Target, a fibronectin type-III domain of human usherin: VPQNVGPLSVIPLSESYVVISWQPPSKPNGPNLRYELLRRKIQQPLASNPPEDLNRWHNIYSGTQWLYEDKGLSRFTTYEYMLFVHNSVGFTPSREVTVTTLAG

Starting nanobody (VHH): QLQLQESGPGLVKPSETLSLTCTVSGGSVSSWDYFWGWIRQPPGKGLEWIGHIYSDGFTFYNPSLENRVTISVDTSKNQFSLKLSSVTAADTAVYYCARFNINSLSLGGLYFDYRGQGTLVTVSS

A model of the two together, with the target as the first chain:
Amino acid sequence: VPQNVGPLSVIPLSESYVVISWQPPSKPNGPNLRYELLRRKIQQPLASNPPEDLNRWHNIYSGTQWLYEDKGLSRFTTYEYMLFVHNSVGFTPSREVTVTTLAG
Amino acid sequence: QLQLQESGPGLVKPSETLSLTCTVSGGSVSSWDYFWGWIRQPPGKGLEWIGHIYSDGFTFYNPSLENRVTISVDTSKNQFSLKLSSVTAADTAVYYCARFNINSLSLGGLYFDYRGQGTLVTVSS
Repeated sequence: VPQNVGPLSVIPLSESYVVISWQPPSKPNGPNLRYELLRRKIQQPLASNPPEDLNRWHNIYSGTQWLYEDKGLSRFTTYEYMLFVHNSVGFTPSREVTVTTLAG
Repeated sequence: QLQLQESGPGLVKPSETLSLTCTVSGGSVSSWDYFWGWIRQPPGKGLEWIGHIYSDGFTFYNPSLENRVTISVDTSKNQFSLKLSSVTAADTAVYYCARFNINSLSLGGLYFDYRGQGTLVTVSS
């Protein structure tokens, strides 16, 4: 499995738009690195009822690039992101990172 | 208590499709906190991740196998399945189905919280 998976960089650019980036692991331990990015909503204060998707993990990206533009998000909402870094043996998860979109 | 049980033919001819089913009891394949996967162990070698499927049907496959792998879920039977096409002797292995808890993954390695007992599939004419 890949080793030394580093942290996600998460930048909220607007009320509905977050940019997530990372670096390839320093010890890939094999060729053909692939990434899965997962997101869940953990808090949405402006919703009148708890959202149905609260705390539900969704795979939002699969690919070989280490940058993702997450658009269409709810305003003033806290999301959590986690990355899986794969090689042909298996995967290594990153630490979770939280971000709150701008209030608008 | 959650249990996973692999089923399928133990012998597959070269160039044919290996087909396995994992039956889940004591839990649901539809849960959002988990994903469901297939791993294998070739004789004398370590574990190899094949791929996995989320409760919404999204799949992610080992790049070295992705052209030959299909994983699917059948919620009405509480099962998920593996199809691996165009098999060769290199695909001989013990195959396991497994559940991964997204909320309790640790760093490094394969991170299943439940695994089936495994089933040997031999590719031979």

The site lies mostly on the target's β-strands, where the nonpolar Leu38, Met82, Phe84, Phe91 and Pro93 accompany the charged Arg34 and Glu36. Target loops add Arg56, Trp57, Ser88 and Val89. The nanobody engages this surface with all three CDRs and part of its framework. Residues are numbered sequentially along each chain, without an antibody scheme. All structures are models, and their effects on binding are computed rather than measured.

The first variant combines W32P in CDR1 with D56S in CDR2 and is expected to be a weaker binder than the start. Binder Trp32 originally rests against target Arg56 and His58, while Asp56 only grazes that histidine. The variant cannot be placed reliably on the target, so its contacts are unknown and neither substitution can be singled out.

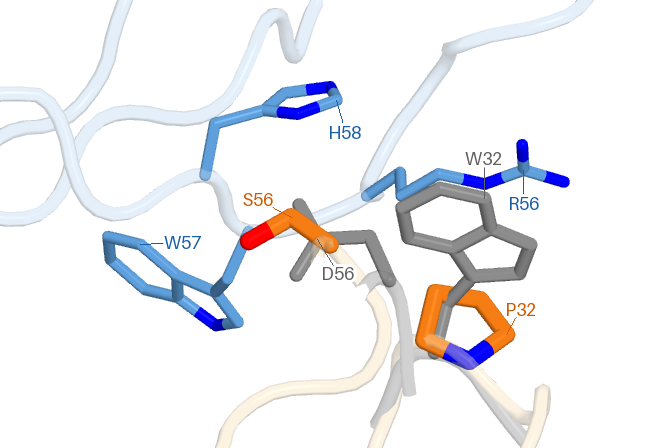
W32P and D56S near target Arg56, Trp57 and His58, with old side chains in gray, new ones in orange and target residues in blue. The close-ups each come from a single predicted structure, whose polar contacts are dashed; the text counts only contacts that most of the models share.

Pairing W32R with F60E is computed to be unfavorable. Binder Phe60, in CDR2, lies against target Arg34, Glu36, Ser62 and His86. No dependable structure emerges, but charge repulsion is plausible, since the new glutamate would sit near target Glu36 and the new arginine near target Arg56.

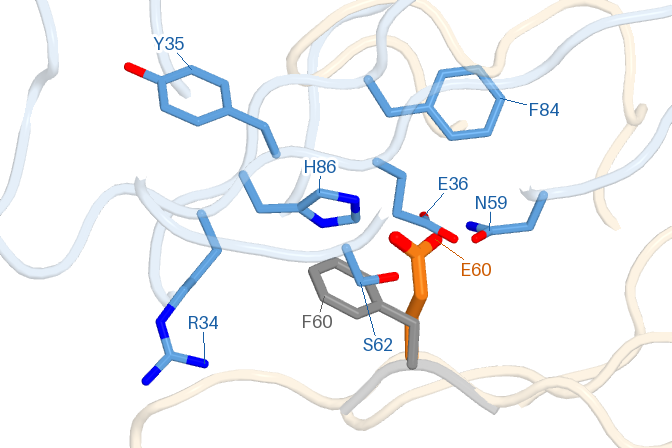
F60E laid onto the starting pose, near target Arg34, Glu36, Ser62 and His86.

A variant carrying F35P, L107F, G108F and G109D is expected to bind more weakly than the start. Binder Phe35 normally meets target Phe84 and Phe91, Leu107 meets target Pro93, and the CDR3 glycines make only light contact. The new arrangement is uncertain. Removing an aromatic ring and restricting a flexible loop could both contribute.

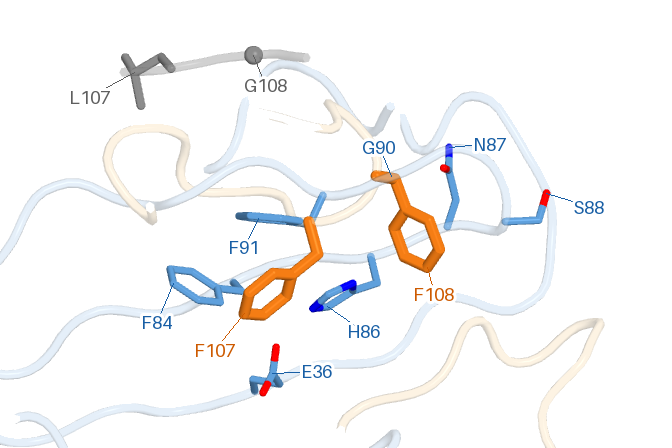
L107F and G108F superimposed on the starting pose, with target Phe84, His86 and Phe91.

Together, W32E, F35W, Y54K and I102W are computed to be unfavorable. In the start, binder Tyr54 hydrogen-bonds to target Glu36, and Ile102 contacts target Leu38 and Trp57. With every CDR altered and no trustworthy model of the complex, the cause remains open.

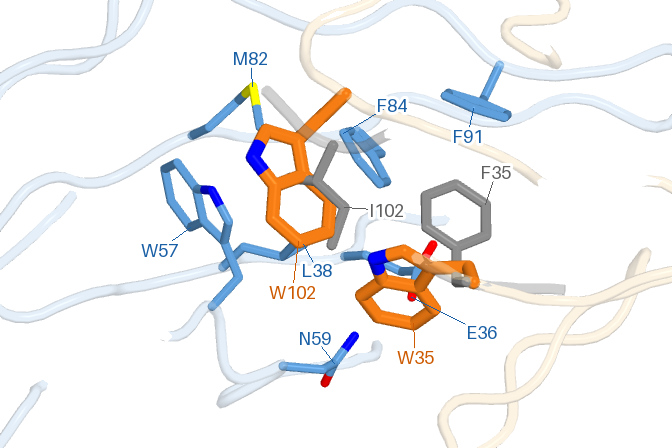
I102W and F35W laid onto the starting pose, near target Leu38, Trp57, Phe84 and Phe91.

Combining W32P with F100W is computed to be favorable, and this variant becomes the current lead. Pro32 keeps contact with target Arg56 but gives up His58. In CDR3, Trp100 reaches target Phe91, whereas Phe100 had no consistent partner, and binder Tyr111 gains contact with target Thr92. The added packing may outweigh the loss in CDR1, although this comparison does not separate the substitutions.

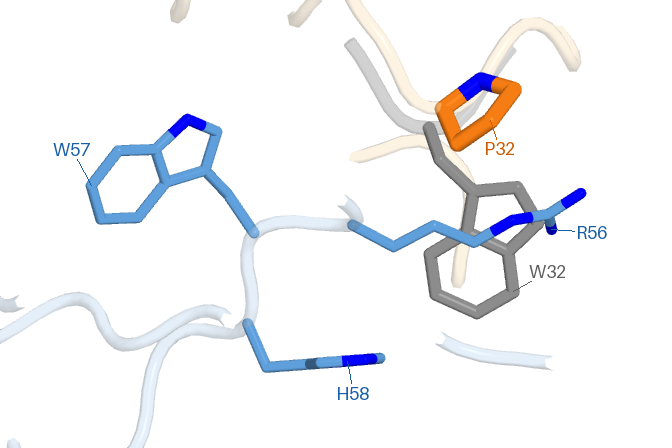
W32P beside target Arg56, Trp57 and His58.

Adding I102Y alone gives what is expected to be a much stronger binder, and it is carried forward. Both side chains lie against target Trp57, but a flat ring may suit the indole better than branched isoleucine does. Elsewhere, binder His52 gains packing with target Phe91, and Tyr54 with target Glu36. Binder Asn103 loses its hydrogen bonds to target Arg40 and Trp57, so a prediction can improve greatly even as polar contacts disappear.

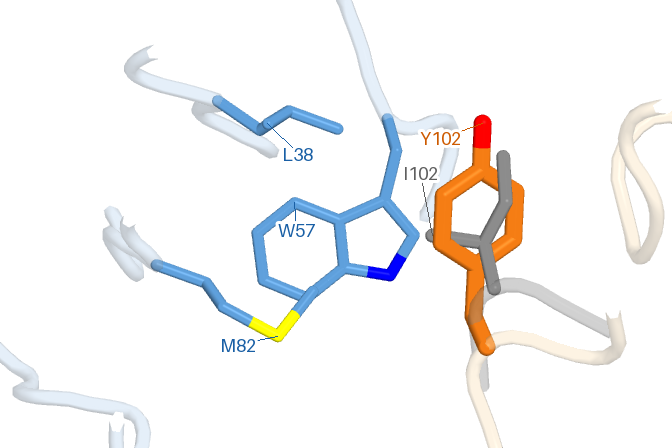
I102Y with target Leu38, Trp57 and Met82.

The next variant makes P32W, F58V, W100F and G108D, a set computed to be favorable, and becomes the current lead. The restored Trp32 recovers target His58, and the restored Phe100 now contacts target Phe91, as the tryptophan did. Val58 keeps its predecessor's contact with target Asn59, while Asp108 merely brushes target Val1.

CDR3 also redistributes its contacts. Binder Leu107 engages target Pro93 and Arg95, Leu110 engages target Phe91, and Tyr111 leaves target Thr92 and Pro93. The gain here belongs to the set as a whole.

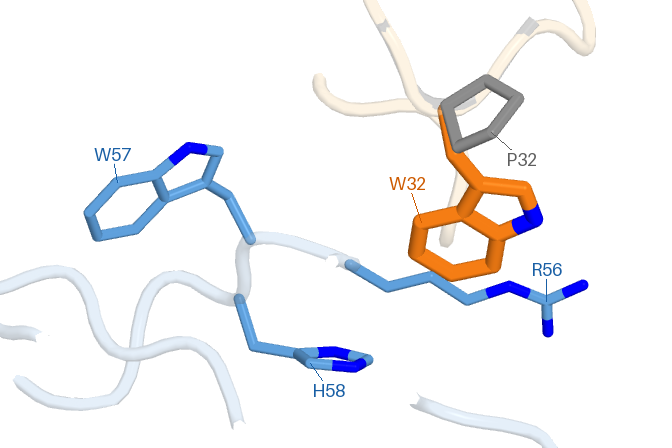
P32W beside target Arg56, Trp57 and His58.

On its own, Y54L is computed to be strongly unfavorable. In the current lead, binder Tyr54 hydrogen-bonds to target Glu36 and nestles among Glu36, Leu38, Asn59 and Phe84. The variant has no well-defined binding geometry. Leucine is hydrophobic but lacks both the hydroxyl and the flat ring, which probably act together here.

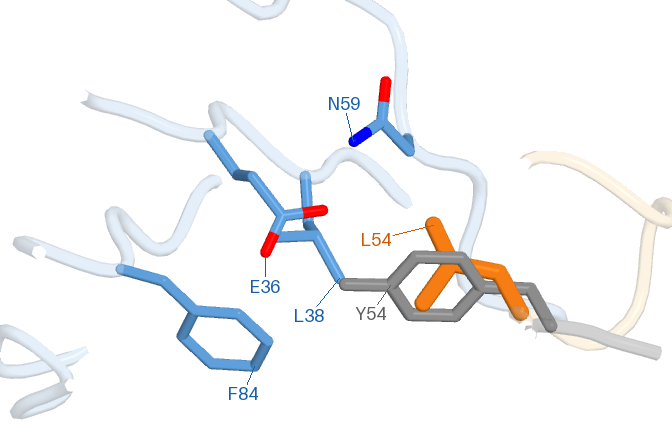
Y54L laid onto the lead's pose, among target Glu36, Leu38, Asn59 and Phe84.

With W32P as its only substitution, the nanobody is expected to be a weaker binder than the current lead. Proline again touches target Arg56 without reaching His58, suggesting that tryptophan's breadth is useful. It also suggests that the earlier pairing with F100W gained despite the proline, though the background was different.

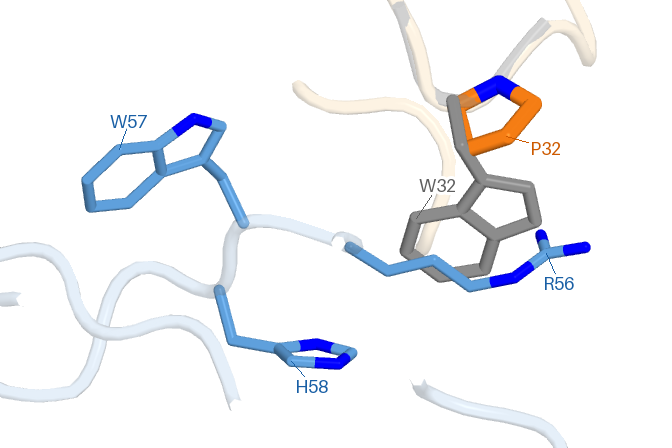
W32P with target Arg56, Trp57 and His58.

The pair Y54W and L110I is computed to be highly unfavorable. It replaces both the tyrosine bonded to target Glu36 and a leucine that rests on target Phe91, and the resulting complex cannot be modelled with confidence. Tryptophan may be too bulky to reproduce the tyrosine's geometry, but a cost from Ile110 cannot be excluded.

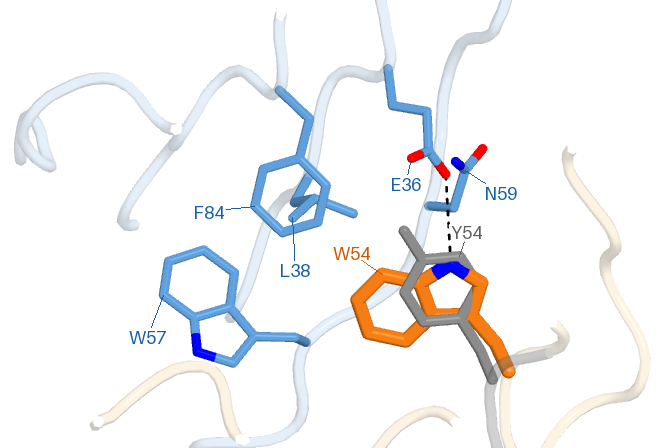
Y54W among target Glu36, Leu38, Trp57, Asn59 and Phe84.

Substitution G109F yields an expected weaker binder. Gly109 lightly touches target Val1 and Phe91, while the much larger phenylalanine only skims Val1. Such faint contacts explain little. Glycine may instead allow a CDR3 backbone shape that is harder to adopt with a side chain.

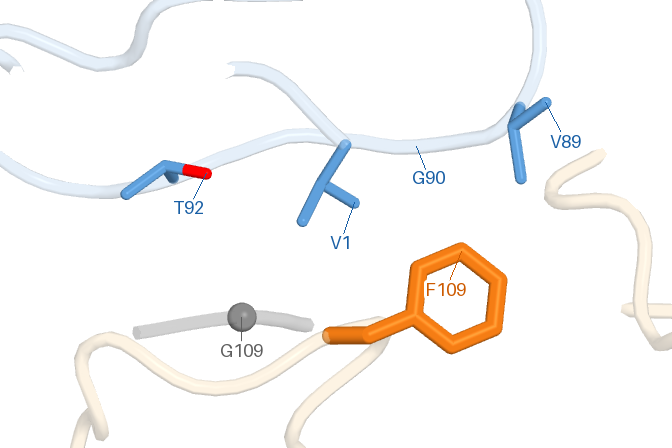
G109F near target Val1, Val89, Gly90 and Thr92.

When W32P is joined by S104Y, the result is computed to be strongly unfavorable. Position 32 loses target His58 as before, and neither serine nor tyrosine at binder position 104 holds a lasting contact. The penalty exceeds that of W32P alone in the same lead, implicating Tyr104, but the contacts do not show why.

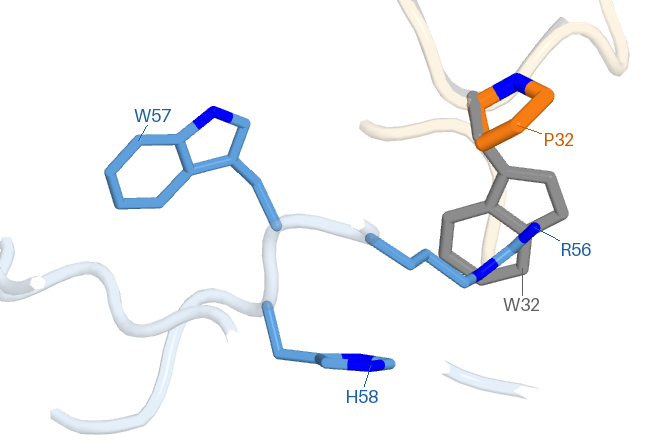
W32P next to target Arg56, Trp57 and His58.

A variant with Y54F and L105I is expected to be a much weaker binder. Phe54 still lies against target Glu36, Leu38 and Asn59, but loses the hydrogen bond to Glu36 and the contact with Phe84. Ile105 retains target Phe84 and Pro93 but not Met82, which binder Tyr102 now touches. Binder Leu107 also releases target Arg95. Both the missing hydroxyl and the altered branching may matter, conservative as these substitutions look.

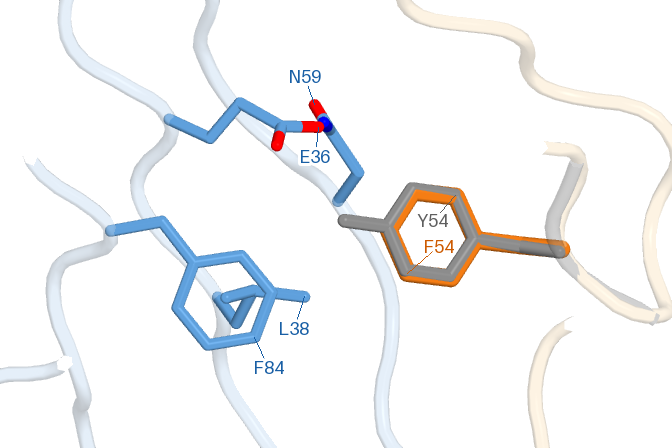
Y54F among target Glu36, Leu38, Asn59 and Phe84.

Introducing D56R, Y102R, L105Q and G109I is computed to be very unfavorable. In the current lead, Tyr102 covers target Trp57, and Leu105 spans target Met82, Phe84 and Pro93. Charged or polar replacements probably suit this nonpolar patch poorly, although no reliable structure is available to apportion the loss.

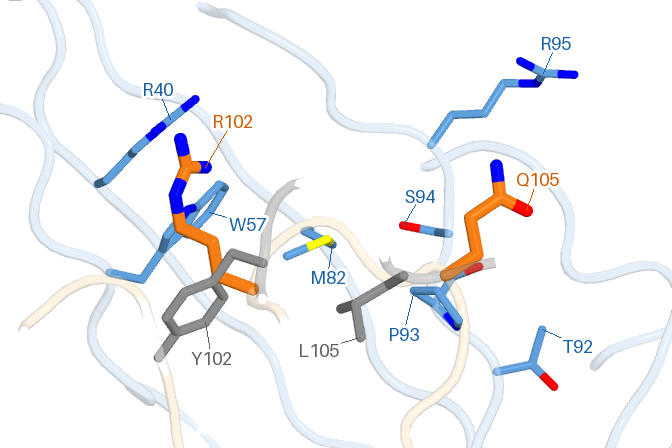
Y102R and L105Q superimposed on the lead's pose, near target Arg40, Trp57, Met82 and Pro93.

From W32E, F35I, S106A and L107N together, a far weaker binder is expected. Binder Ser106 scarcely reaches the target, but Trp32, Phe35 and Leu107 each pack against a different part of the site. The variant's placement is unresolved, and shrinking all of these side chains plausibly removes too much buried surface.

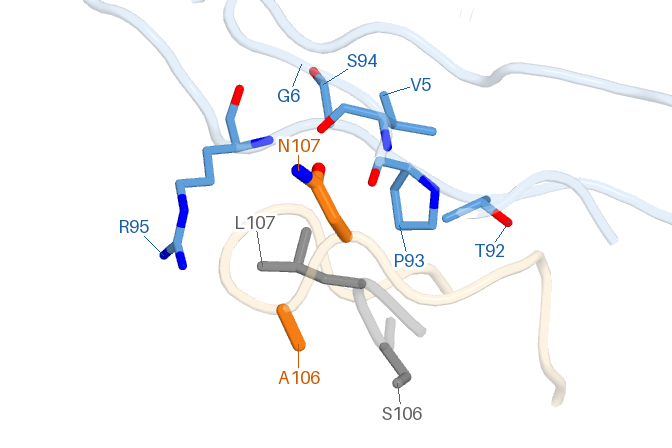
L107N and S106A laid onto the lead's pose, near target Thr92, Pro93, Ser94 and Arg95.

The combination of F60R and L107P is computed to be strongly unfavorable. Phe60 in the current lead contacts target Glu36, Ser62 and His86, while Leu107 contacts target Pro93 and Arg95. Arginine might seem a natural partner for the glutamate, yet no convincing complex results. Lost ring packing or a proline-constrained CDR3 could be responsible.

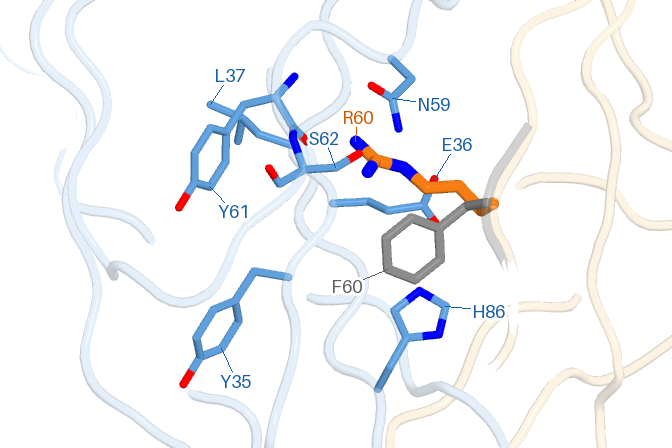
F60R laid onto the lead's pose, near target Glu36, Ser62 and His86.

With Y102L and L107F, the nanobody is expected to bind much more weakly. Leu102 still touches target Trp57, and Phe107 adds target Ser94 to Pro93 and Arg95. Binder Asn103 regains its hydrogen bond to target Arg40, and Tyr111 meets target Phe91 and Pro93, but binder Trp49, His52 and Leu110 all lose contact with that phenylalanine. The outcome fits a preference for tyrosine at 102, though Phe107 and the rearranged packing may share the cost.

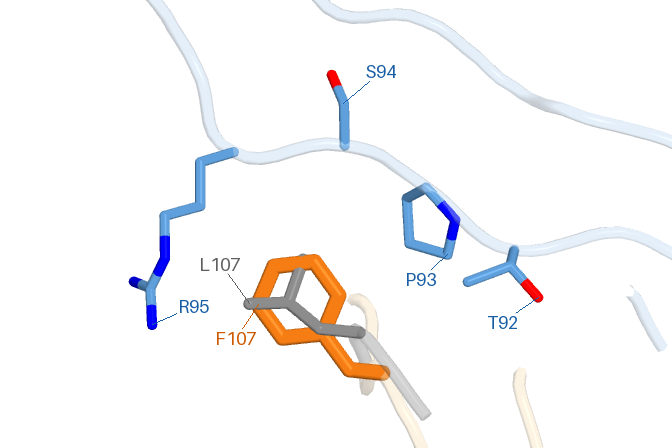
L107F beside target Thr92, Pro93, Ser94 and Arg95.

The best design overall is the lead formed by P32W, F58V, W100F and G108D. It differs from the start only by F58V, I102Y and G108D, has a confidently modelled interface, and is expected to be a much stronger binder.

Final nanobody: QLQLQESGPGLVKPSETLSLTCTVSGGSVSSWDYFWGWIRQPPGKGLEWIGHIYSDGVTFYNPSLENRVTISVDTSKNQFSLKLSSVTAADTAVYYCARFNYNSLSLDGLYFDYRGQGTLVTVSS

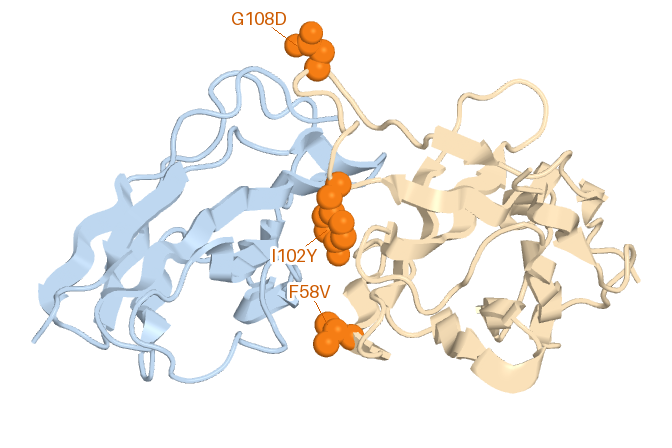
The final complex, with the target in pale blue, the binder in pale orange and side chains that differ from the start as orange spheres.

The predictions favor a binder that covers this site with aromatic and aliphatic side chains while satisfying target Glu36. The clearest preferences are tyrosine at binder position 54, offering that glutamate both a ring and a hydroxyl, and tyrosine at 102, against target Trp57. Tryptophan is preferred at 32, across target Arg56 and His58.

The favored design also sets Phe35, Phe100, Leu105, Leu107 and Leu110 over the patch formed by target Met82, Phe84, Phe91 and Pro93, and Phe60 against target His86, though none of these was varied alone. Other contacts were never tested by substitution: binder His52 hydrogen-bonds to target Glu36, framework Trp49 and Asn62 bond to the target backbone at Val89 and Ser88, and framework Glu66 forms a salt bridge with target Arg34.

The predictions argue against replacing either tyrosine, putting proline at 32, or adding bulk at binder positions 104 and 109. Combinations that put charged or polar side chains in place of the nonpolar packing residues are consistently disfavored as well.